Review of a minibinder against bacterial acetoacetate decarboxylase

The starting design is a 68-residue helical minibinder that rests mainly through its third helix on a largely hydrophobic stretch of strands and loops in bacterial acetoacetate decarboxylase. All structures and outcomes here are computed predictions, and none has been checked by experiment.

Target sequence: MLPGTMTEALYPPPPWRLRGTVQAALWRVPRAALPGPLPDGAKPLGWGRSALLATVRADWQPGGDLAYGELVVAVPVRLGWQIGITTTAAWVDSPAALAGGRTLWAIPKRLGRFETADGRTTLTDADGPVAAVTDRPGRPWPLRLPVPLRVLQPDAGGVRITRAAATGRFRLGGPGWDFSPTGPLALLAGKRPLLALTLADAEARFGL

Starting binder sequence: MTEEEQIKQLEKELKEAKENEATVEEAEALKQKAIKFAQNTNGSREKDIKVFSMILQLVFLEMPADDR

Structure prediction before any mutation:
């Protein structure tokens, strides 16, 4: 063990069953500003000089296999005839989620700190402020809808495909999203999303 | 205008947006109109599903495929 290094954390085997709240937004961004890397052959979904980008805040609560805070930046992509997402950045506040996400899913997770006050959650990392998500309370629909998902990650010599599924009660009109103009998500600073939503009472499985 | 009449108007506008290959700005404006309706209605589950479906269709109109 090198001095000052943290012991690699243990994490549960797949599938991970997670419970909590998910806040998501879909953005249109300049194609030239799209983060990466994407898997070889994957094409970002978009139009002309624009592409799609997604941000996902998850607050995974006790009752599942892990509990932790998460913020994900993902590019919706097509690989051949498959549709999915490529996660280009992710922050978690759990060493177990960090280690597992990197090893099981090939997701480039980093440690971050989430702090919540007055319905606003801020994310900071070692380099400073990253983002904030402001909850906007509203009436969830009674309808629970399944959300199947494929996560397509670049991985040594190819592509890692992780199947996931989530369900939850939708709220539209969504949380507010703010991004540090000097941070890694500055391309989204001051922009409006195409769609913002919350999945209340979310249940998710990763690694199906 | 009743909620049913507003939903029928939104459906008409969505059909026209698809047929006329609406611009991103036109699709965005209609999507915001539908979201505002959904936030302010005491609609039934069936009405909510219908409005949500229309909003998703408008998101996809702003997300052109290679063949559009």

On binder helix 3, F52 lies against target W141, L145, F170 and L172. Nearby, binder D48 meets target W141, while binder R45 and I49 lean on target L143. Farther along, binder V59 touches target L195 and binder M63 touches target L52. Hydrogen bonds run from binder K31 to the backbone of target L194 and from binder N42 to target R139. This design is the first baseline, and each variant is compared with the baseline current at the time.

The first variant is F52->W + D66->W. Binder F52 sits in the hydrophobic patch around target F170, whereas D66, in the tail, has no stable partner. The pair is predicted to impair binding. The variant cannot be placed reliably on the target; tryptophan may be too large at position 52, but neither mutation is tested alone.

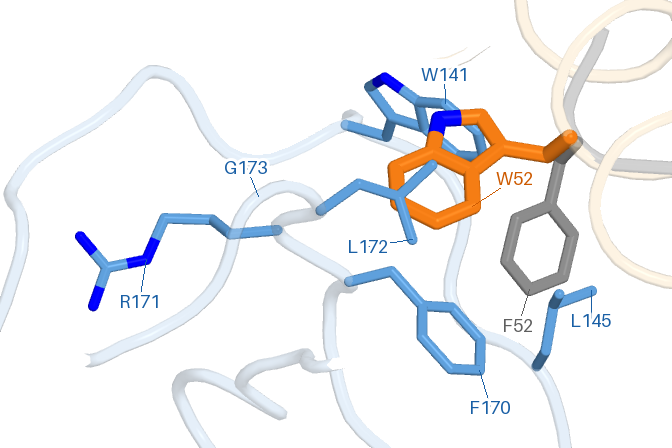
F52->W overlaid on the baseline pose near target W141, L145, F170 and L172, with the old side chain gray, the new one orange and target residues blue. Throughout, dashed lines are the polar contacts of just the one model drawn; the description keeps to bonds found in a majority of the models.

E28->K + E62->A replaces two binder glutamates: E28 on helix 2, which makes no lasting contact, and E62 on helix 3, which grazes target R28 and L194. The result is computed to be unfavorable, and the binding geometry is uncertain. A shift toward positive charge may suit this arginine-bearing surface poorly.

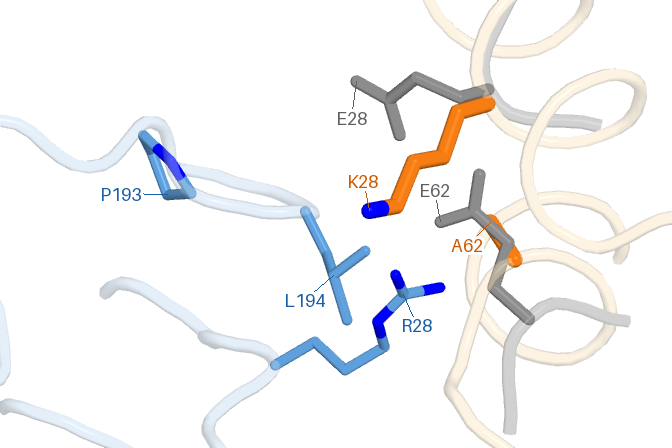
E28->K + E62->A overlaid on the baseline pose, with target R28, P193 and L194.

In V24->A + I49->A, the binder's V24 starts without a regular partner and its I49 rests on target L143. The change is predicted to be harmless, with no real gain, so the baseline stays. No dependable pose emerges, though the outcome suggests that the contact with L143 contributes little.

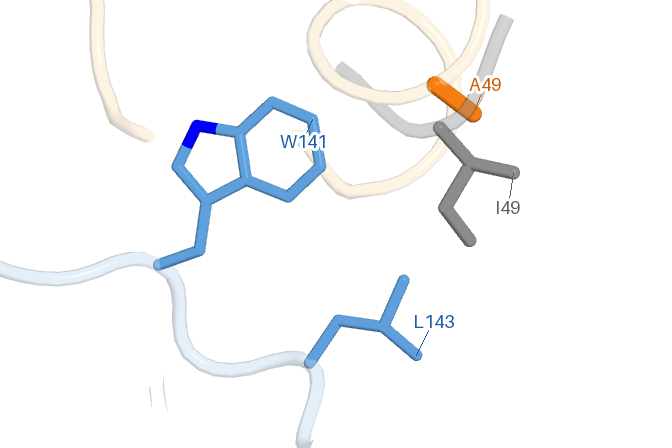
I49->A beside target W141 and L143.

G43->L adds a side chain in the loop before binder helix 3, where the glycine has no consistent contact with the target. On this baseline the mutation is predicted to be harmful. Without a trustworthy pose, the contacts offer no explanation.

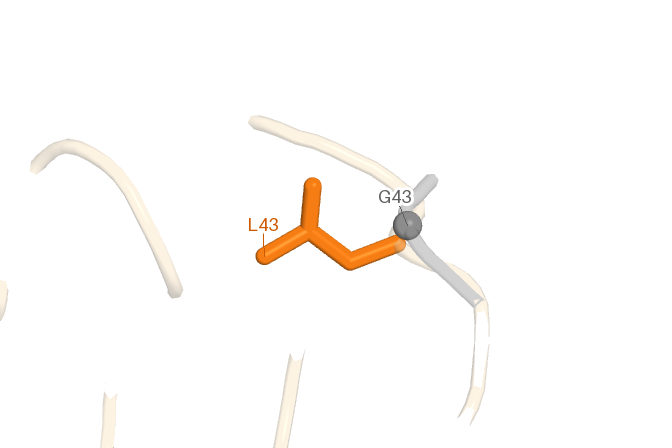
G43->L overlaid on the baseline pose, with no target residue near enough to draw.

V24->E + D48->F changes the binder's unengaged V24 on helix 2 and its D48, which lies against target W141. This variant is predicted to improve binding greatly and becomes the baseline. Binder E24 forms a salt bridge with target R28, and F48 nestles against target W141, L145 and F170. Binder E62 gains a backbone hydrogen bond with target R28, and M63 reaches target S50. Meanwhile binder N42, I49 and F52 let go of target R139, L143 and W141, respectively. The likely benefit is a better chemical match, with an acid beside arginine and an aromatic ring replacing an acid in the hydrophobic patch, but the two contributions cannot be separated here.

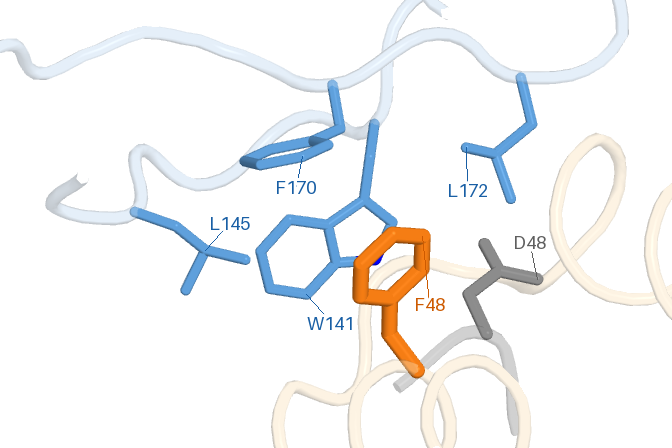
D48->F among target W141, L145, F170 and L172.

F60->M + D66->A alters two peripheral binder residues, F60 brushing target W47 and D66 brushing target G48. Together the mutations are computed to be favorable, and both are carried forward. M60 has no persistent contact, while A66 settles against target R28. That packing may help, although the gain could also come from position 60.

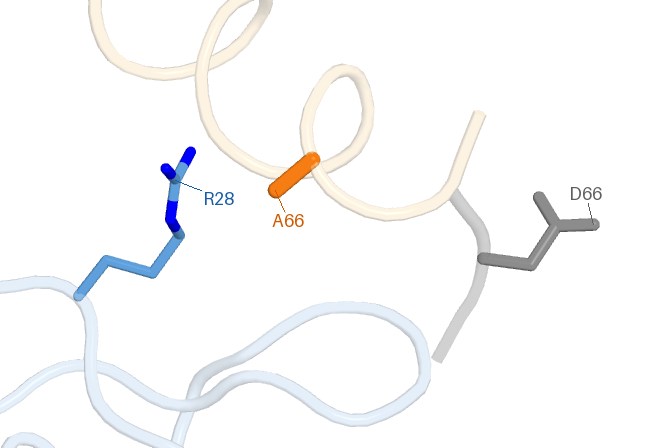
D66->A beside target R28, with the old binder overlaid on the new pose.

G43->L is now applied to a baseline in which the binder's glycine lightly touches target W141. Here it is predicted to be helpful, and it is kept. L43 makes a backbone hydrogen bond with W141, binder I49 gains contact with target L145, and binder F52 with target L197. Since the same mutation is unfavorable in the starting design, its value probably depends on how the intervening mutations seat the loop and helix 3.

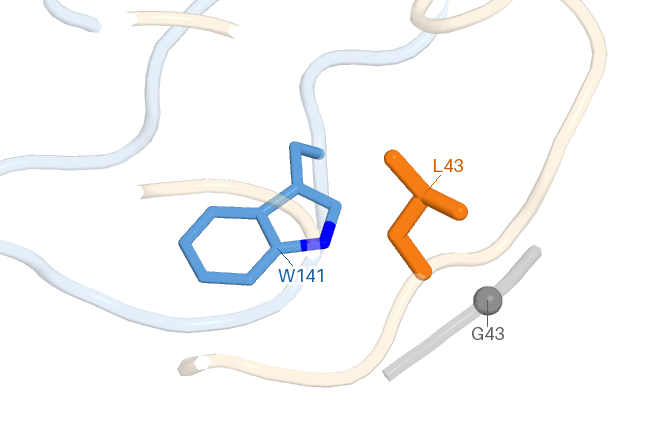
G43->L beside target W141.

E24->N puts a shorter, neutral side chain in place of the binder glutamate paired with target R28. The mutation is predicted to impair binding. N24 only skims R28, and the salt bridge that binder E28 makes with target R192 in the baseline also disappears. This single mutation suggests that the charge and reach of E24 help hold this end of helix 2 in place.

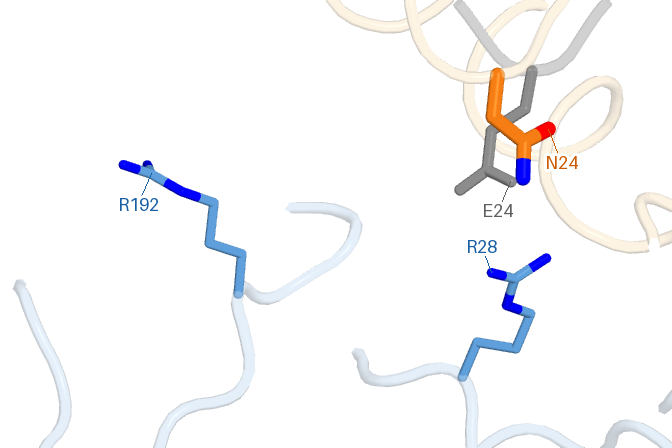
E24->N with target R28 and R192.

K18->A + M63->F combines a change on binder helix 1, where K18 has no stable contact, with one at M63, which fits among target R28, G46, S50, A51 and L52. The variant is computed to be strongly unfavorable. A18 remains unengaged, while F63 keeps the methionine's neighbors and adds target W47 and L194. The contacts alone do not explain the loss. A rigid ring may fit less comfortably than flexible methionine, though an effect of K18->A is not excluded.

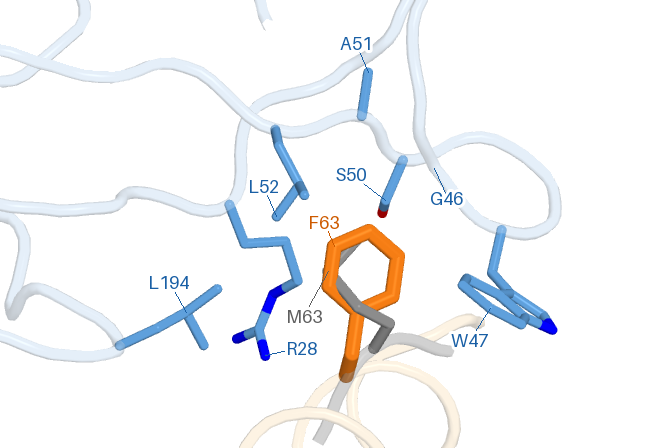
M63->F among target R28, G46, W47, S50, A51, L52 and L194.

K31->H + Q39->F changes two residues on binder helix 2 that hydrogen-bond to the target backbone, K31 at L194 and Q39 at L172. K31 also lies near the like charge of target R192. The pair is predicted to be very harmful. The binder adopts a different pose, with H31 against target R78 and W81, and F39 against target L26, W47, L52 and L194. The original hydrogen bonds plausibly set the position of the helix.

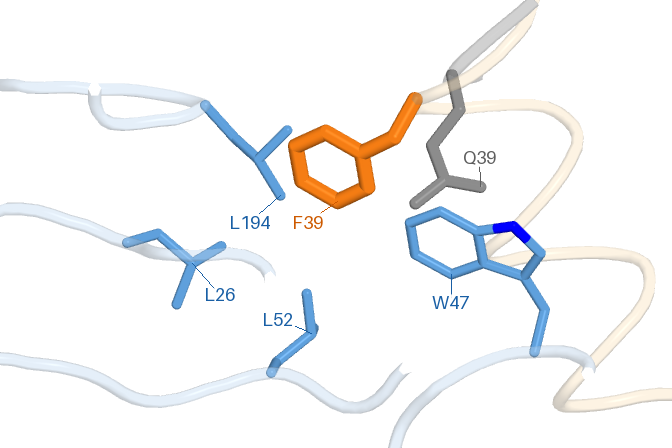
Q39->F near target L26, W47, L52 and L194, with the old binder overlaid on the new pose.

S44->W + M63->V replaces binder S44, at the fringe of target W141, and M63, in its niche around target S50. These mutations are predicted to impair binding severely. W44 still only grazes W141, and V63 trades the methionine's contacts for target L194. Binder R45 loses a hydrogen bond to the backbone of target R144, and F52 loses target L197. Valine is probably too short for the niche, and the tryptophan may also disturb the start of helix 3.

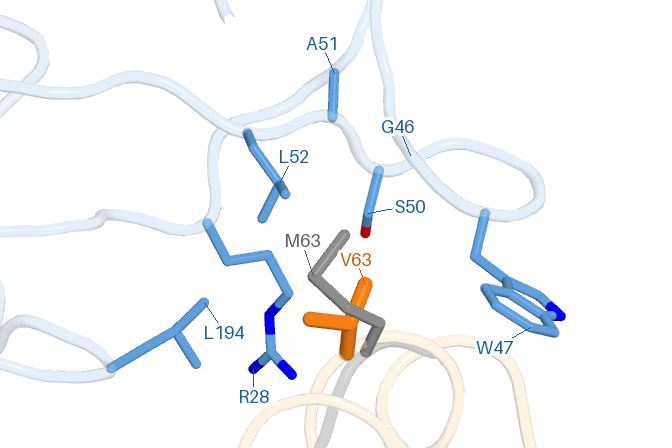
M63->V with target R28, G46, W47, S50, A51, L52 and L194.

K31->M removes the binder amine that sits near target R192 and bonds to the backbone of target L194, while keeping a long side chain. The change is computed to be highly unfavorable. The binder shifts to another pose, where M31 lies on target W47. The lysine's polar interaction thus appears to be worth more than any repulsion from R192 costs.

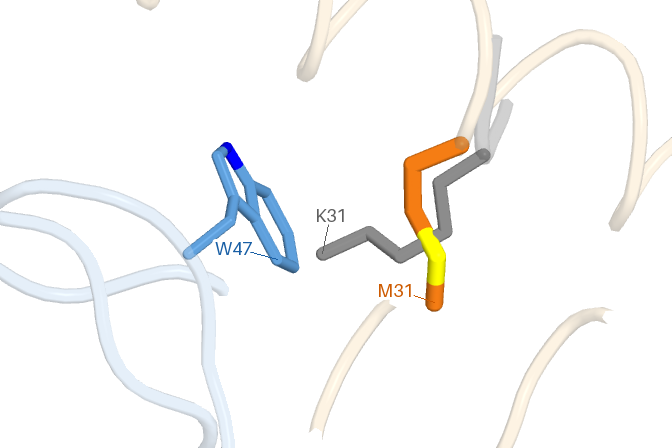
K31->M beside target W47, with the old binder overlaid on the new pose.

E24->A + A66->E moves an acid from helix 2 to the tail. Binder E24 pairs with target R28, while A66 has no regular contact in the current baseline. The exchange is predicted to be harmful. A24 falls out of contact, E66 makes a backbone hydrogen bond with R28 as binder E62 loses its own, and binder D67 gains a salt bridge to the same arginine. A bridge from the tail seems a poor substitute for one from the helix, perhaps because the tail is more mobile.

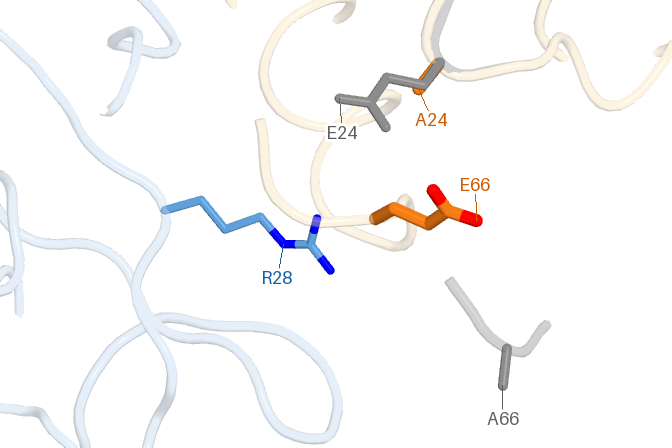
E24->A + A66->E around target R28, with the old binder overlaid on the new pose.

E24->W exchanges the binder's salt-bridge partner for target R28 for a large aromatic residue. It is predicted to impair binding sharply, and no reliable placement is found. Tryptophan can stack with arginine, but here the added bulk probably compounds the loss of charge.

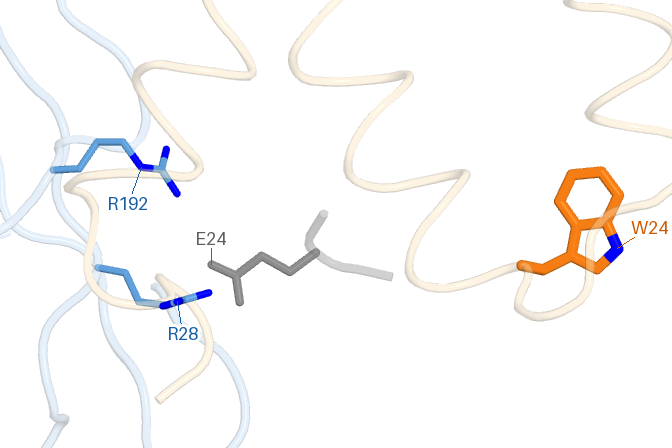
E24->W overlaid on the baseline pose, with target R28 and R192.

E28->W makes the same substitution one turn along the helix, where binder E28 lies against target R192 and forms a salt bridge with it. This too is computed to be very unfavorable. The pose is unresolved, so the lost charge pair and possible crowding are only likely causes.

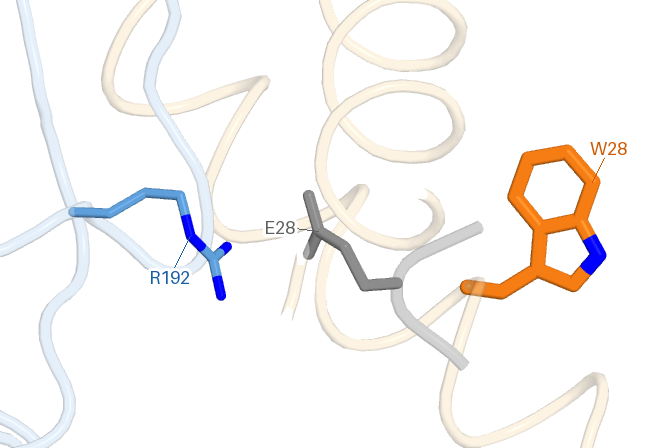
E28->W overlaid on the baseline pose, beside target R192.

E62->D + D67->W shortens binder E62, which has a backbone hydrogen bond with target R28 and rests on target L194, and enlarges D67, which skims target W47. The combination is predicted to be harmful. D62 keeps only glancing contact with R28 and L194, and W67 finds no stable partner. Binder M63 moves onto target W47 and away from R28, G46 and S50. The length of glutamate may help seat the neighboring methionine, though the tail mutation could also displace it.

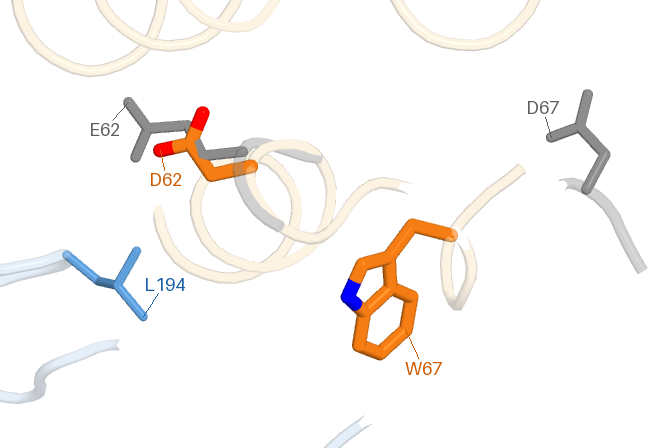
E62->D + D67->W with target L194, the old binder overlaid on the new pose.

I35->R + L43->F changes binder I35, which contacts target L172, and L43, which has a backbone hydrogen bond with target W141. The variant is computed to be markedly unfavorable. F43 preserves that bond, but R35 has no lasting contact. Putting a charge in place of hydrophobic packing is the more evident suspect, although it is not isolated.

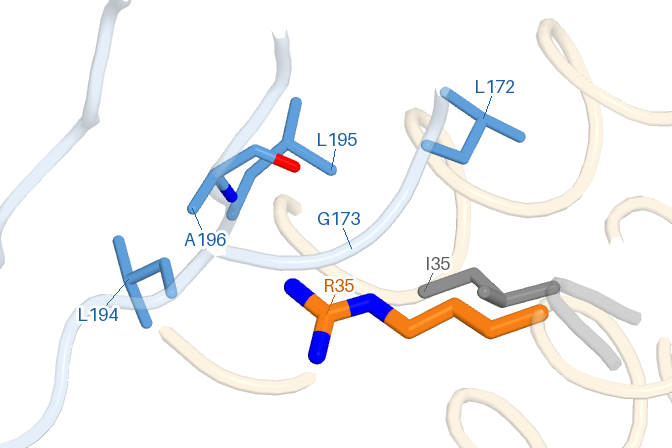
I35->R with target L172, G173, L194, L195 and A196.

K31->Q + A65->W places a neutral amide where the binder's lysine bonds to the backbone of target L194, and a tryptophan at the unengaged tail residue A65. The pair is predicted to impair binding greatly. Q31 retains the hydrogen bond, W65 brushes target W47, and binder M60 gains contact with W47. Binder E62 loses target L194, and M63 loses target G46. Lysine may make a better bond than glutamine does, or the tryptophan may pull the tail out of position.

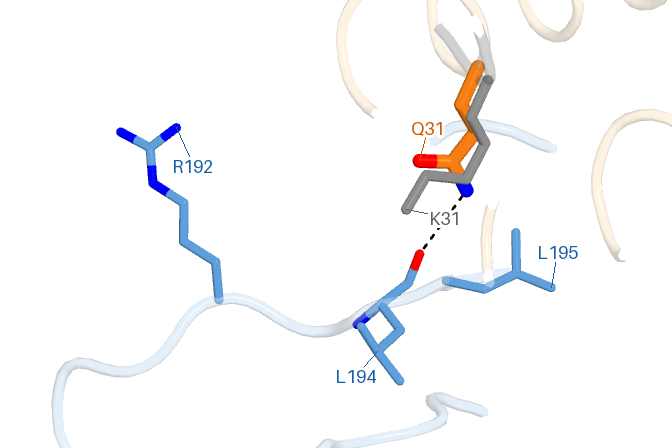
K31->Q with target R192, L194 and L195.

The best design overall carries V24->E + G43->L + D48->F + F60->M + D66->A. It is predicted to bind far better than the starting design, and its interface is modelled with confidence.

Final binder sequence: MTEEEQIKQLEKELKEAKENEATEEEAEALKQKAIKFAQNTNLSREKFIKVFSMILQLVMLEMPAADR

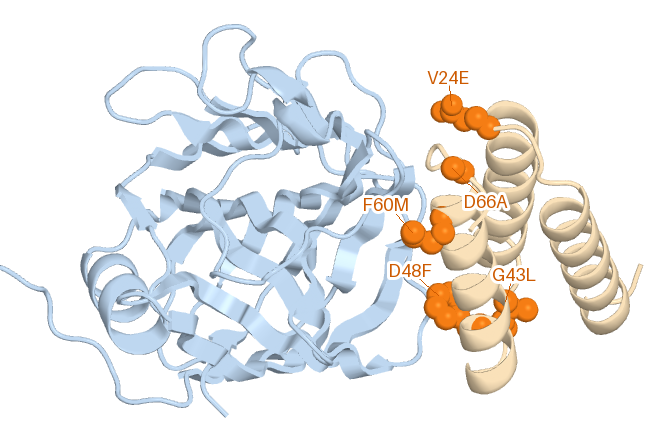
The final complex, with the target pale blue, the binder pale orange and the side chains that differ from the start as orange spheres.

The predictions favor a binder that covers the target's hydrophobic patch with nonpolar side chains. Binder F48 and F52 together span target W141, L145, F170, L172 and L197, supported by I35 on target L172, I49 on L145 and V59 on L194. At one edge, binder L43 makes a backbone hydrogen bond with target W141 and R45 bonds to the backbone of target R144, although the leucine is favored only with the other retained mutations present. At the other edge, the preferred residues are a flexible methionine at binder position 63, reaching toward target G46 and S50 to L52, and a glutamate at 62.

On helix 2, the predictions favor specific polar partners: glutamates at 24 and 28 for target R28 and R192, and lysine at 31 and glutamine at 39 for the target backbone at L194 and L172. Single mutations support E24, E28 and K31 directly, while the preferences at 35, 39, 48, 52, 62 and 63 rest on paired mutations and modelled contacts. The changes to avoid are removing the helix 2 acids, neutralizing K31 merely because an arginine is near, placing charge against the hydrophobic patch, and adding bulk for its own sake, since every variant that introduces tryptophan is predicted to bind less well than its baseline.